# Hydrophobic contact among charges: a minibinder for a DUF3861 protein

The site considered here, on a DUF3861 family protein from Gammaproteobacteria, poses a problem of mixed chemistry. Its largely helical surface intersperses leucine, methionine and phenylalanine with lysine, arginine and glutamate, so a binder must cover nonpolar patches without stranding the charges beside them. Every structure and binding outcome below is computed rather than measured.

Target sequence: MPHQYRVQVQSLDGEAPALQFECQNHDDIFAILALSKGKLAMSEQEQQAFIVGLKLFGEVMMQHRKDELFKEFLPHFKQFMGQLKRTARGQAVGTDPSRE

Starting binder sequence: SEEEVEKRLEELKKEGEELLKILEKDPNNIKAIKRAIEVAKEGIKIAEEQEDPEYYYRVGLFAIFLLLYAEELLAAQ

In silico complex, binder last:
């Protein structure tokens, strides 16, 4: 079942505009955020931006996957998802004692 | 068939989400841990077998991290 979300983007540069929209996603984005915490070599803010961005972009891309803009990118996206799996497994296995 | 693949992946995703709720409350539940690993691996395998990358998008992110989580729980037993 698709999940429903409200996305808000607020500029921090003074009285800049704000954006709000509603969308659907096939994933529970919050479950993915929780499960992926600490599993990628990035800060918490980077991980949040990466996961949310990936899910928002991916949902739109898949709805338009036959369009010329996306058609030739899709095999590369599949390759990227495979690389993400390998990278995340490398981080989980290599619990690094030098993280001090 | 495409319809069978979509149905199977949706079933695996629902089961994975249910298992995650169980494991959040009972992380020592070995049967649930092993089932979560099995569910995640099957979802990834099915998605990798499809030519249409939509399946990898739909399954891959949740399944990858569910697998890692469940494998960590198993190793801690």
């Amino acid at each position: 079942m698709p999940h429903q979300y409200r996305v808000q983007v607020q500029s921090l540069d003074g009285e800049a505009p704000a954006l709000q929209f509603e969308c659907q996603n096939h994933d529970d984005i919050f479950a993915i955020l929780a499960l992926s915490k600490g599993k990628l070599a990035m800060s918490e803010q980077e991980q949040q931006a990466f996961i949310v961005g990936l899910k928002l972009f991916g949902e739109v891309m898949m709805q338009h996957r036959k369009d010329e803009l996306f058609k030739e990118f899709l095999p590369h996206f599949k390759q990227f998802m495979g690389q993400l799996k390998r990278t995340a497994r490398g981080q989980a296995v290599g619990t690094d004692p030098s993280r001090e | 068939s495409e319809e069978e693949v979509e149905k199977r992946l949706e079933e695996l995703k629902k089961e994975g989400e249910e298992l995650l709720k169980i494991l959040e409350k009972d992380p020592n539940n070995i049967k649930a841990i092993k089932r979560a690993i099995e569910v995640a691996k099957e979802g990834i395998k099915i998605a990798e077998e499809q030519e249409d990358p939509e399946y990898y998008y739909r399954v891959g992110l949740f399944a990858i991290f569910l697998l890692l989580y469940a494998e960590e729980l198993l190793a801690a037993q």

The 77-residue binder meets the target mainly through its third helix. Each candidate edits the baseline, the best design so far, and is compared with it. Edits always refer to the binder.

## 1. E48Q/P53F

Binder E48 forms a salt bridge with target K85 and a backbone hydrogen bond to K78, while P53, early in helix 3, rests on target L74 and K78. With E48Q/P53F applied, predicted binding should remain about the same. Q48 makes no lasting contact, and F53 lies against target M62, F77 and K78. Gains may offset losses, and the baseline stands.

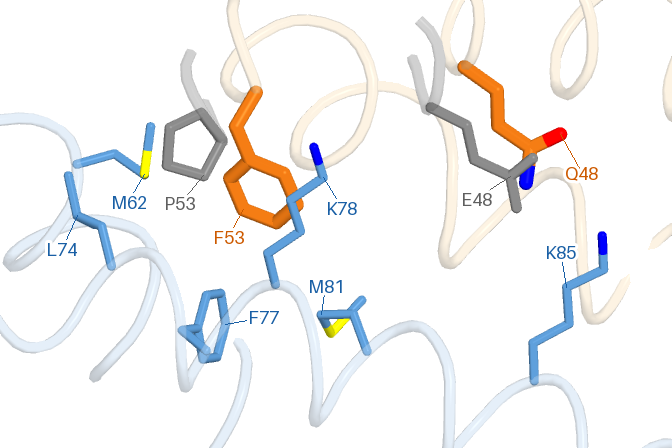
P53F and E48Q near target M62, F77, K78 and K85, with old side chains gray, new ones orange and target residues blue. The close-ups each come from a single predicted structure, whose polar contacts are dashed; the discussion ignores those that don't recur across predictions.

## 2. L20F/E72W

In helix 1, binder L20 touches target L35, and in helix 3, E72 pairs with target K39. The computation for L20F/E72W gives essentially unaltered binding. F20 spreads over target A31, A34 and L35, while W72 finds no steady partner. The K39 salt bridge therefore seems dispensable, at least alongside this extra nonpolar contact.

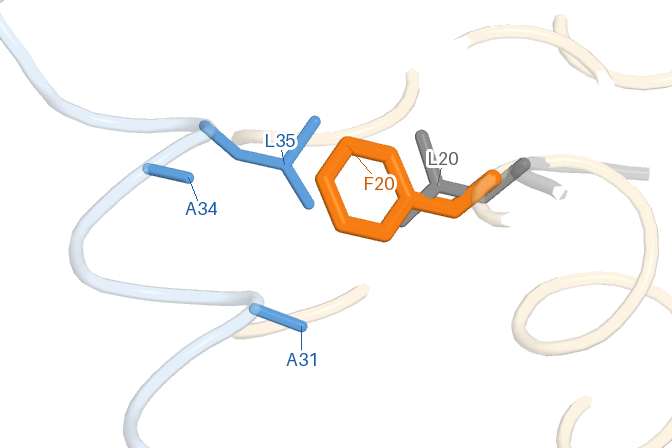
L20F beside target A31, A34 and L35.

## 3. E54K/G60S

Binder E54 lies against target M62 and pairs with R65; G60 has no steady contact. E54K/G60S yields no appreciable change in predicted binding. K54 lies along target M62 and R65 despite the like charge, and S60 grazes target M81. Solvent may screen the repulsion.

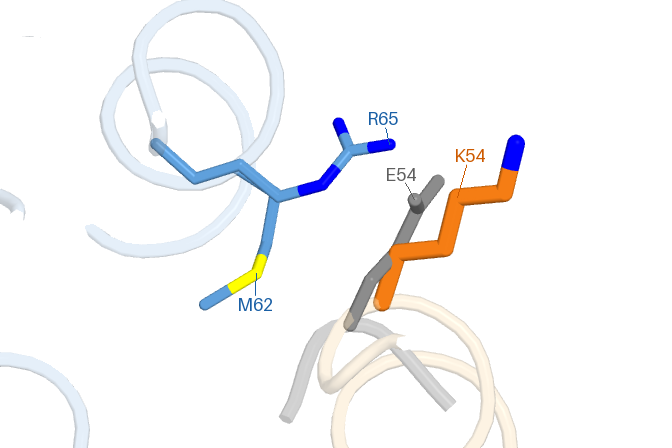
E54K with target M62 and R65.

## 4. F62W/E72Y

Binder F62 sits against target L35, and E72 pairs with target K39. Predicted binding after F62W/E72Y is worse than that of the baseline. The complex cannot be modelled reliably, so the new contacts are unknown. Since position 72 tolerates tryptophan in candidate 2, crowding by W62 is the likelier cause, though it is not isolated.

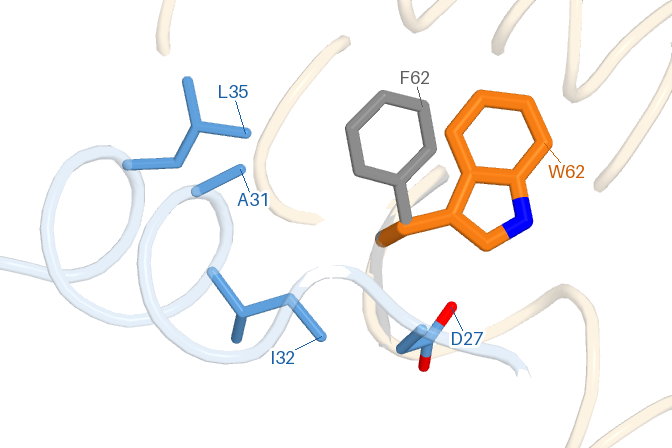
F62W with target D27, A31, I32 and L35.

## 5. I44Y/F65S

Binder I44, in helix 2, touches target K85, while F65 nestles among target L35, S36, K39, L40 and A88. The I44Y/F65S variant is predicted to be a worse binder than the baseline. No dependable binding geometry emerges. Serine would leave the largely nonpolar space around F65 unfilled, although Y44 may also contribute.

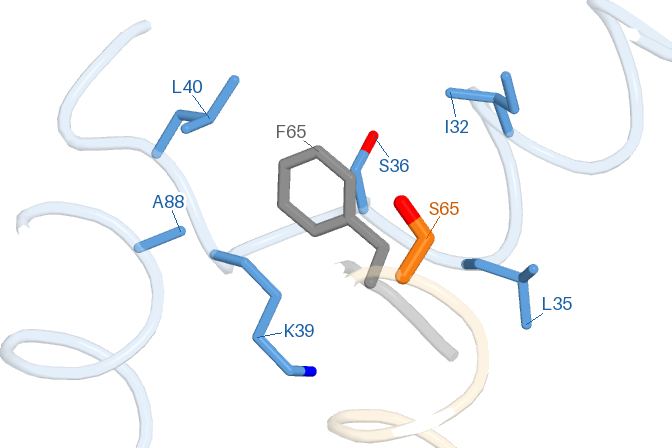
F65S amid target L35, S36, K39, L40 and A88.

## 6. P53M

Binder P53 contacts target L74 and K78. P53M leaves the binder's expected affinity much as it is. Like phenylalanine, methionine reaches target M62, F77 and K78, while binder I44 and Q50 lose their contacts. A larger hydrophobic residue here appears to redistribute contact without net benefit.

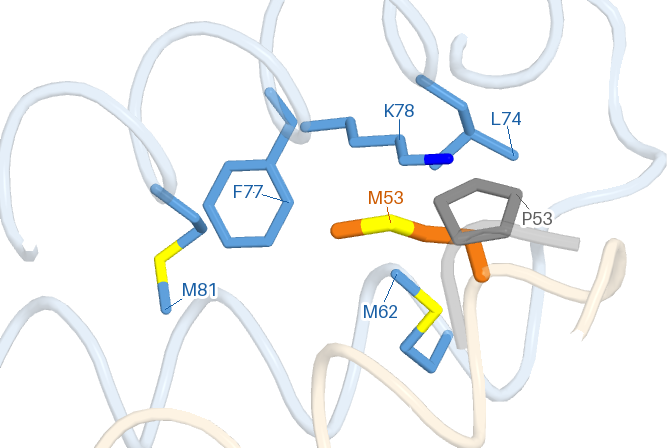
P53M near target M62, L74, F77 and K78.

## 7. E10Y/Y57Q

Binder E10, in helix 1, has no steady partner. Y57, in helix 3, hydrogen-bonds to target K55 and E59 and also contacts G58, M62 and F77. When E10Y/Y57Q is applied, predicted binding should hold roughly level. Y10 only brushes target M1. Q57 loses target F77 but still bonds to K55 and E59 and touches G58 and M62, which may explain how it stands in for tyrosine.

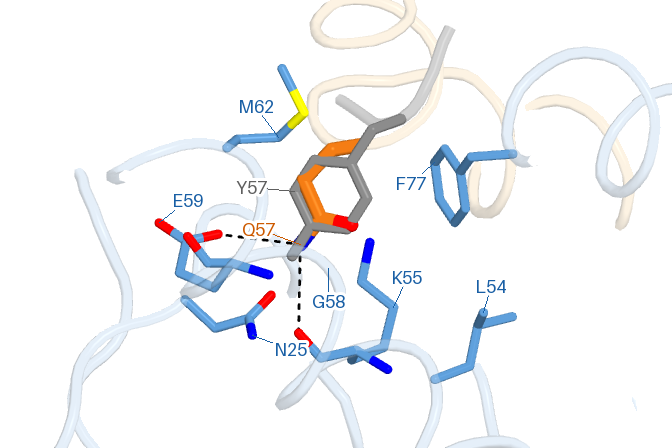
Y57Q among target K55, G58, E59, M62 and F77.

## 8. E17T/L20M

On helix 1, binder E17 skims target H3 and L20 meets target L35. Computed binding for E17T/L20M is effectively unchanged. T17 has no steady contact, and M20 touches target A31 and L35. Position 20 seems to accept various nonpolar shapes, so the starting design remains the baseline.

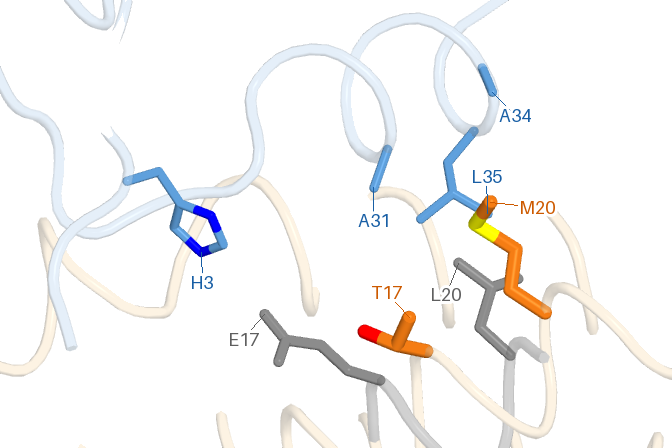
L20M and E17T near target H3, A31, A34 and L35.

## 9. E71F/E72I

Late in helix 3, binder E71 and E72 form salt bridges with target R89 and K39, respectively. E71F/E72I gives a far worse predicted binder. The model settles on no trustworthy arrangement. Replacing both acids with hydrophobic residues plausibly leaves this basic patch uncompensated, and candidate 2 suggests that losing E72 is not the whole explanation.

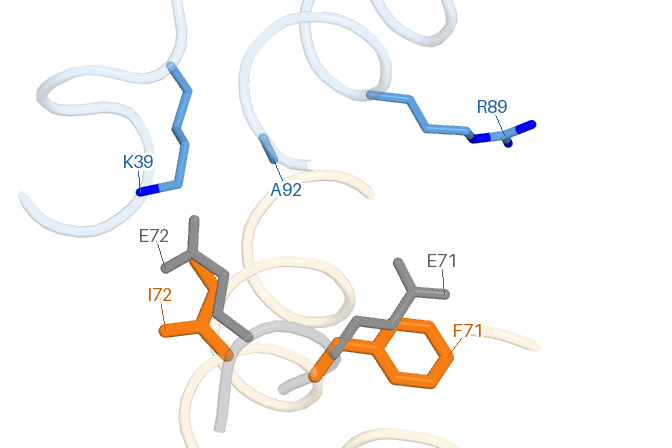
E72I and E71F with target K39, R89 and A92.

## 10. L68A

Binder L68, on helix 3, lies against target A88, R89 and A92. Predicted binding after L68A is better than that of the baseline. A68 touches target K39 and A88, binder F65 gains target I32, and Y57 adds a hydrogen bond to target K55. The smaller side chain may let the helix seat more closely, even though binder K41 now approaches the like-charged target R89. L68A is carried forward.

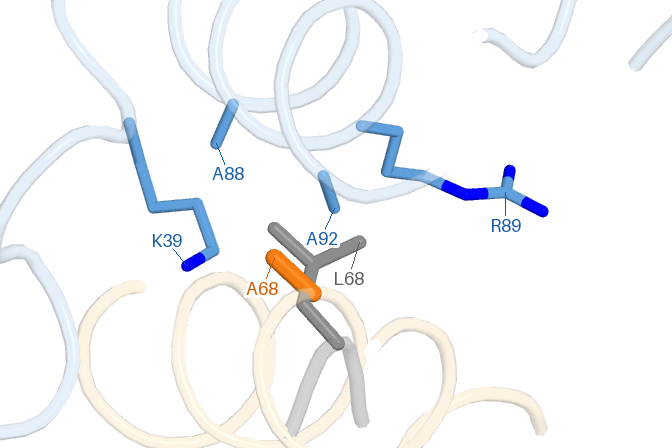
L68A with target K39, A88, R89 and A92.

## 11. Y57W/L61T

Binder Y57 bonds to target K55 and E59 and touches G58, M62 and F77. One turn along, L61 contacts target I32, L54, K55 and M81. The Y57W/L61T variant is predicted to bind far better than the baseline. W57 retains a hydrogen bond to target E59 and extends its reach to H26, L54 and M81. T61 stays against target I32 and K55 and hydrogen-bonds to the latter. Threonine may free room that the larger ring then fills, but their contributions cannot be separated. Both edits enter the baseline.

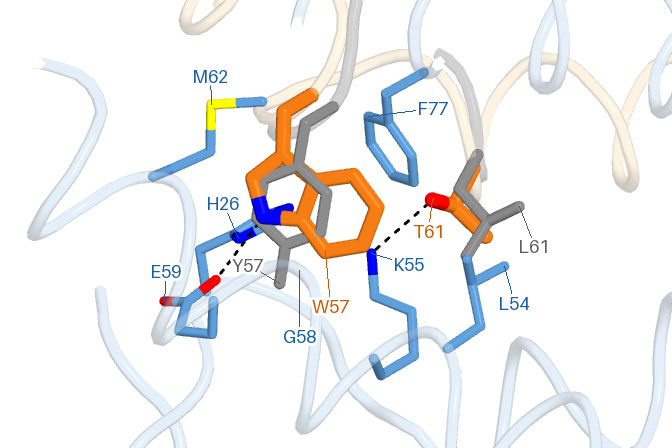
Y57W and L61T with target H26, L54, K55, E59, M62 and F77.

## 12. Y56F/W57N

Binder Y56 rests on target K78 and M81, while W57 spans a broad patch including target L54, M62 and F77. Y56F/W57N lowers the expected affinity. F56 keeps the tyrosine's contacts, whereas N57 retains only hydrogen bonds to target K55 and E59. Lost nonpolar contact at 57 is the probable cause, since even glutamine in candidate 7 still touches target G58 and M62. The baseline is retained.

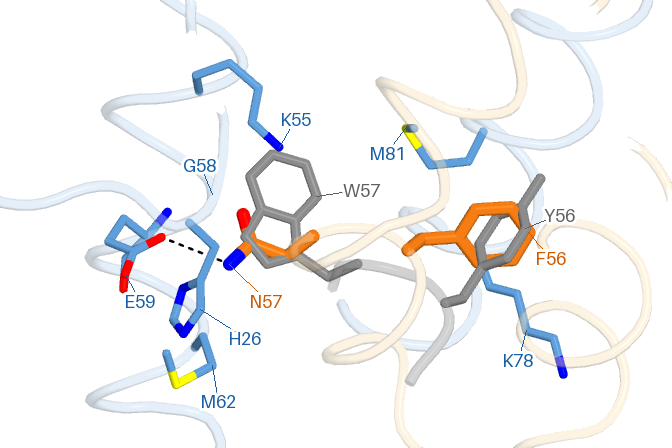
W57N and Y56F with target K55, E59, M62, K78 and M81.

## 13. I64K/E71W

Binder I64, midway along helix 3, contacts target M81 and K85, and E71 pairs with target R89. With I64K/E71W applied, predicted binding should weaken sharply. No reliable complex is obtained. One edit puts a positive charge near target K85 and the other removes the partner of R89, so either could be responsible.

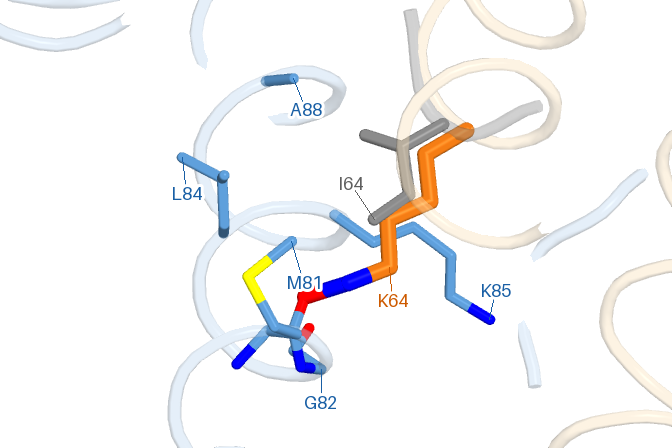
I64K near target M81, L84, K85 and A88.

## 14. E48D/D52G

Binder E48 pairs with target K85 and bonds through its backbone to K78, while D52, in the following loop, pairs with target R65. The computation for E48D/D52G shows little difference in binding. D48 keeps only the backbone bond and G52 has no steady contact, but binder Y56 gains target M62, L74 and F77. These salt bridges appear replaceable, and the baseline stays.

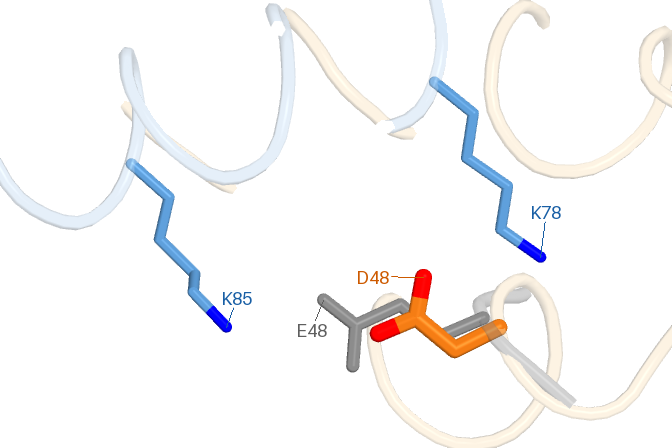
E48D beside target K78 and K85.

## 15. L20K/Y56F

Binder L20 touches target L35, and Y56 touches target K78 and M81. L20K/Y56F gives a better predicted binder. K20 lies across target A31 and L35, presumably using its aliphatic stem, and F56 retains only target M81. Binder E54 and R58 gain contacts with target H26 and E72 with A92, while I44 and E48 disengage. These shifts do not clearly explain the gain or assign it to either edit. Both are carried forward.

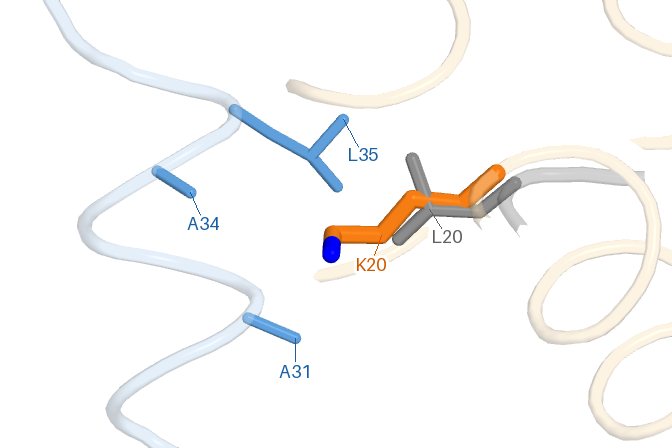
L20K beside target A31, A34 and L35.

## 16. K13N/I64K

Binder K13, on helix 1, pairs with target D27 and hydrogen-bonds to the backbone of H26; I64 rests on target K85. Predicted binding after K13N/I64K is far worse than that of the baseline. N13 loses both interactions, and K64 lies against target M81 and K85. The recurrence of I64K in a large loss suggests that lysine is poorly suited here, although losing K13 may matter too.

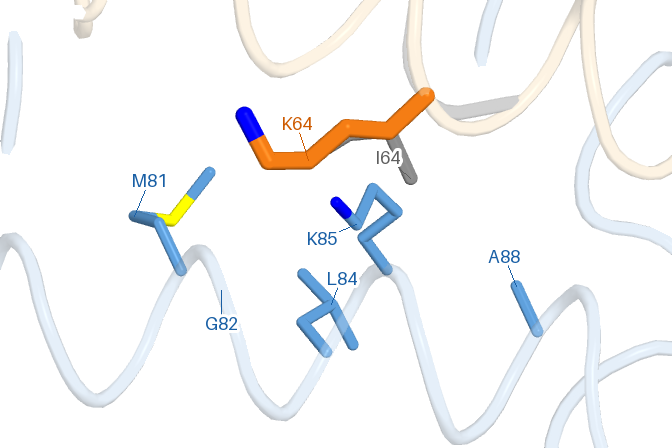
I64K with target M81, G82, L84 and K85.

## 17. T61Q/I64Y

Binder T61 touches target I32 and hydrogen-bonds to K55, while I64 contacts target K85. The T61Q/I64Y variant is predicted to bind far worse than the baseline. Q61 keeps the hydrogen bond and adds target L54 and M81, and Y64 also reaches M81. The added contacts do not account for the loss, but two enlarged neighbors may hold the helix away from its best fit.

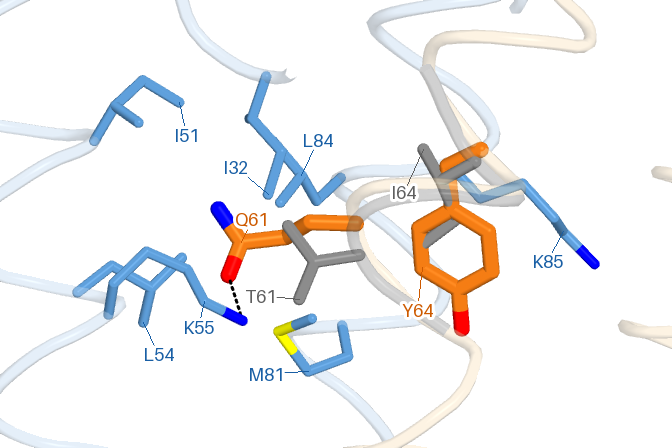
T61Q and I64Y with target I32, L54, K55, M81 and K85.

## What the predictions favor

The best design is candidate 15, which carries L20K/Y56F/Y57W/L61T/L68A. It has a confidently modelled interface and is predicted to bind far better than the starting design.

Final binder sequence: SEEEVEKRLEELKKEGEELKKILEKDPNNIKAIKRAIEVAKEGIKIAEEQEDPEYFWRVGTFAIFLLAYAEELLAAQ

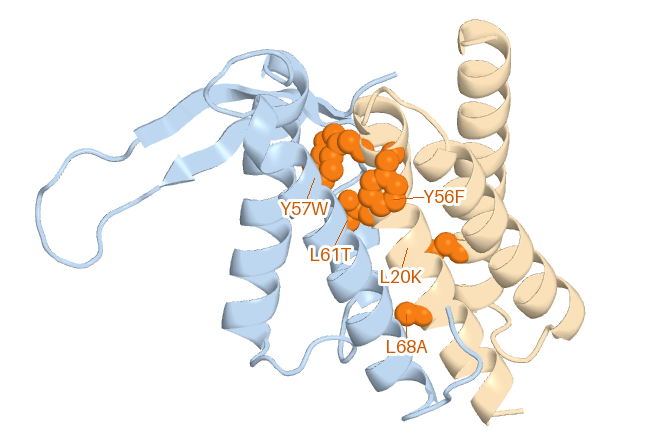
The whole final complex, with the target pale blue, the binder pale orange and the side chains that differ from the start as orange spheres.

The predictions favor a third helix that alternates large aromatics with compact residues. Tryptophan at binder position 57 covers target L54, M62 and F77 and bonds to E59, accompanied by a small hydroxyl-bearing residue at 61 for target K55. Phenylalanines at 62 and 65 cover the region around target L35, isoleucine suits 64, and alanine is preferred to leucine at 68, the only gain traced to a single edit. Lysine at 20 and phenylalanine at 56 are favored as a pair.

Among the binder's charges, K13 opposite target D27 and E71 opposite target R89 seem worth preserving, whereas the acids at 48, 52, 54 and 72 can each be replaced in some context. The changes to avoid are lysine or tyrosine at 64, bulky aromatics at 71, tryptophan at 62, glutamine at 61, and short polar residues at 57 or 65, although each of these warnings rests on paired edits.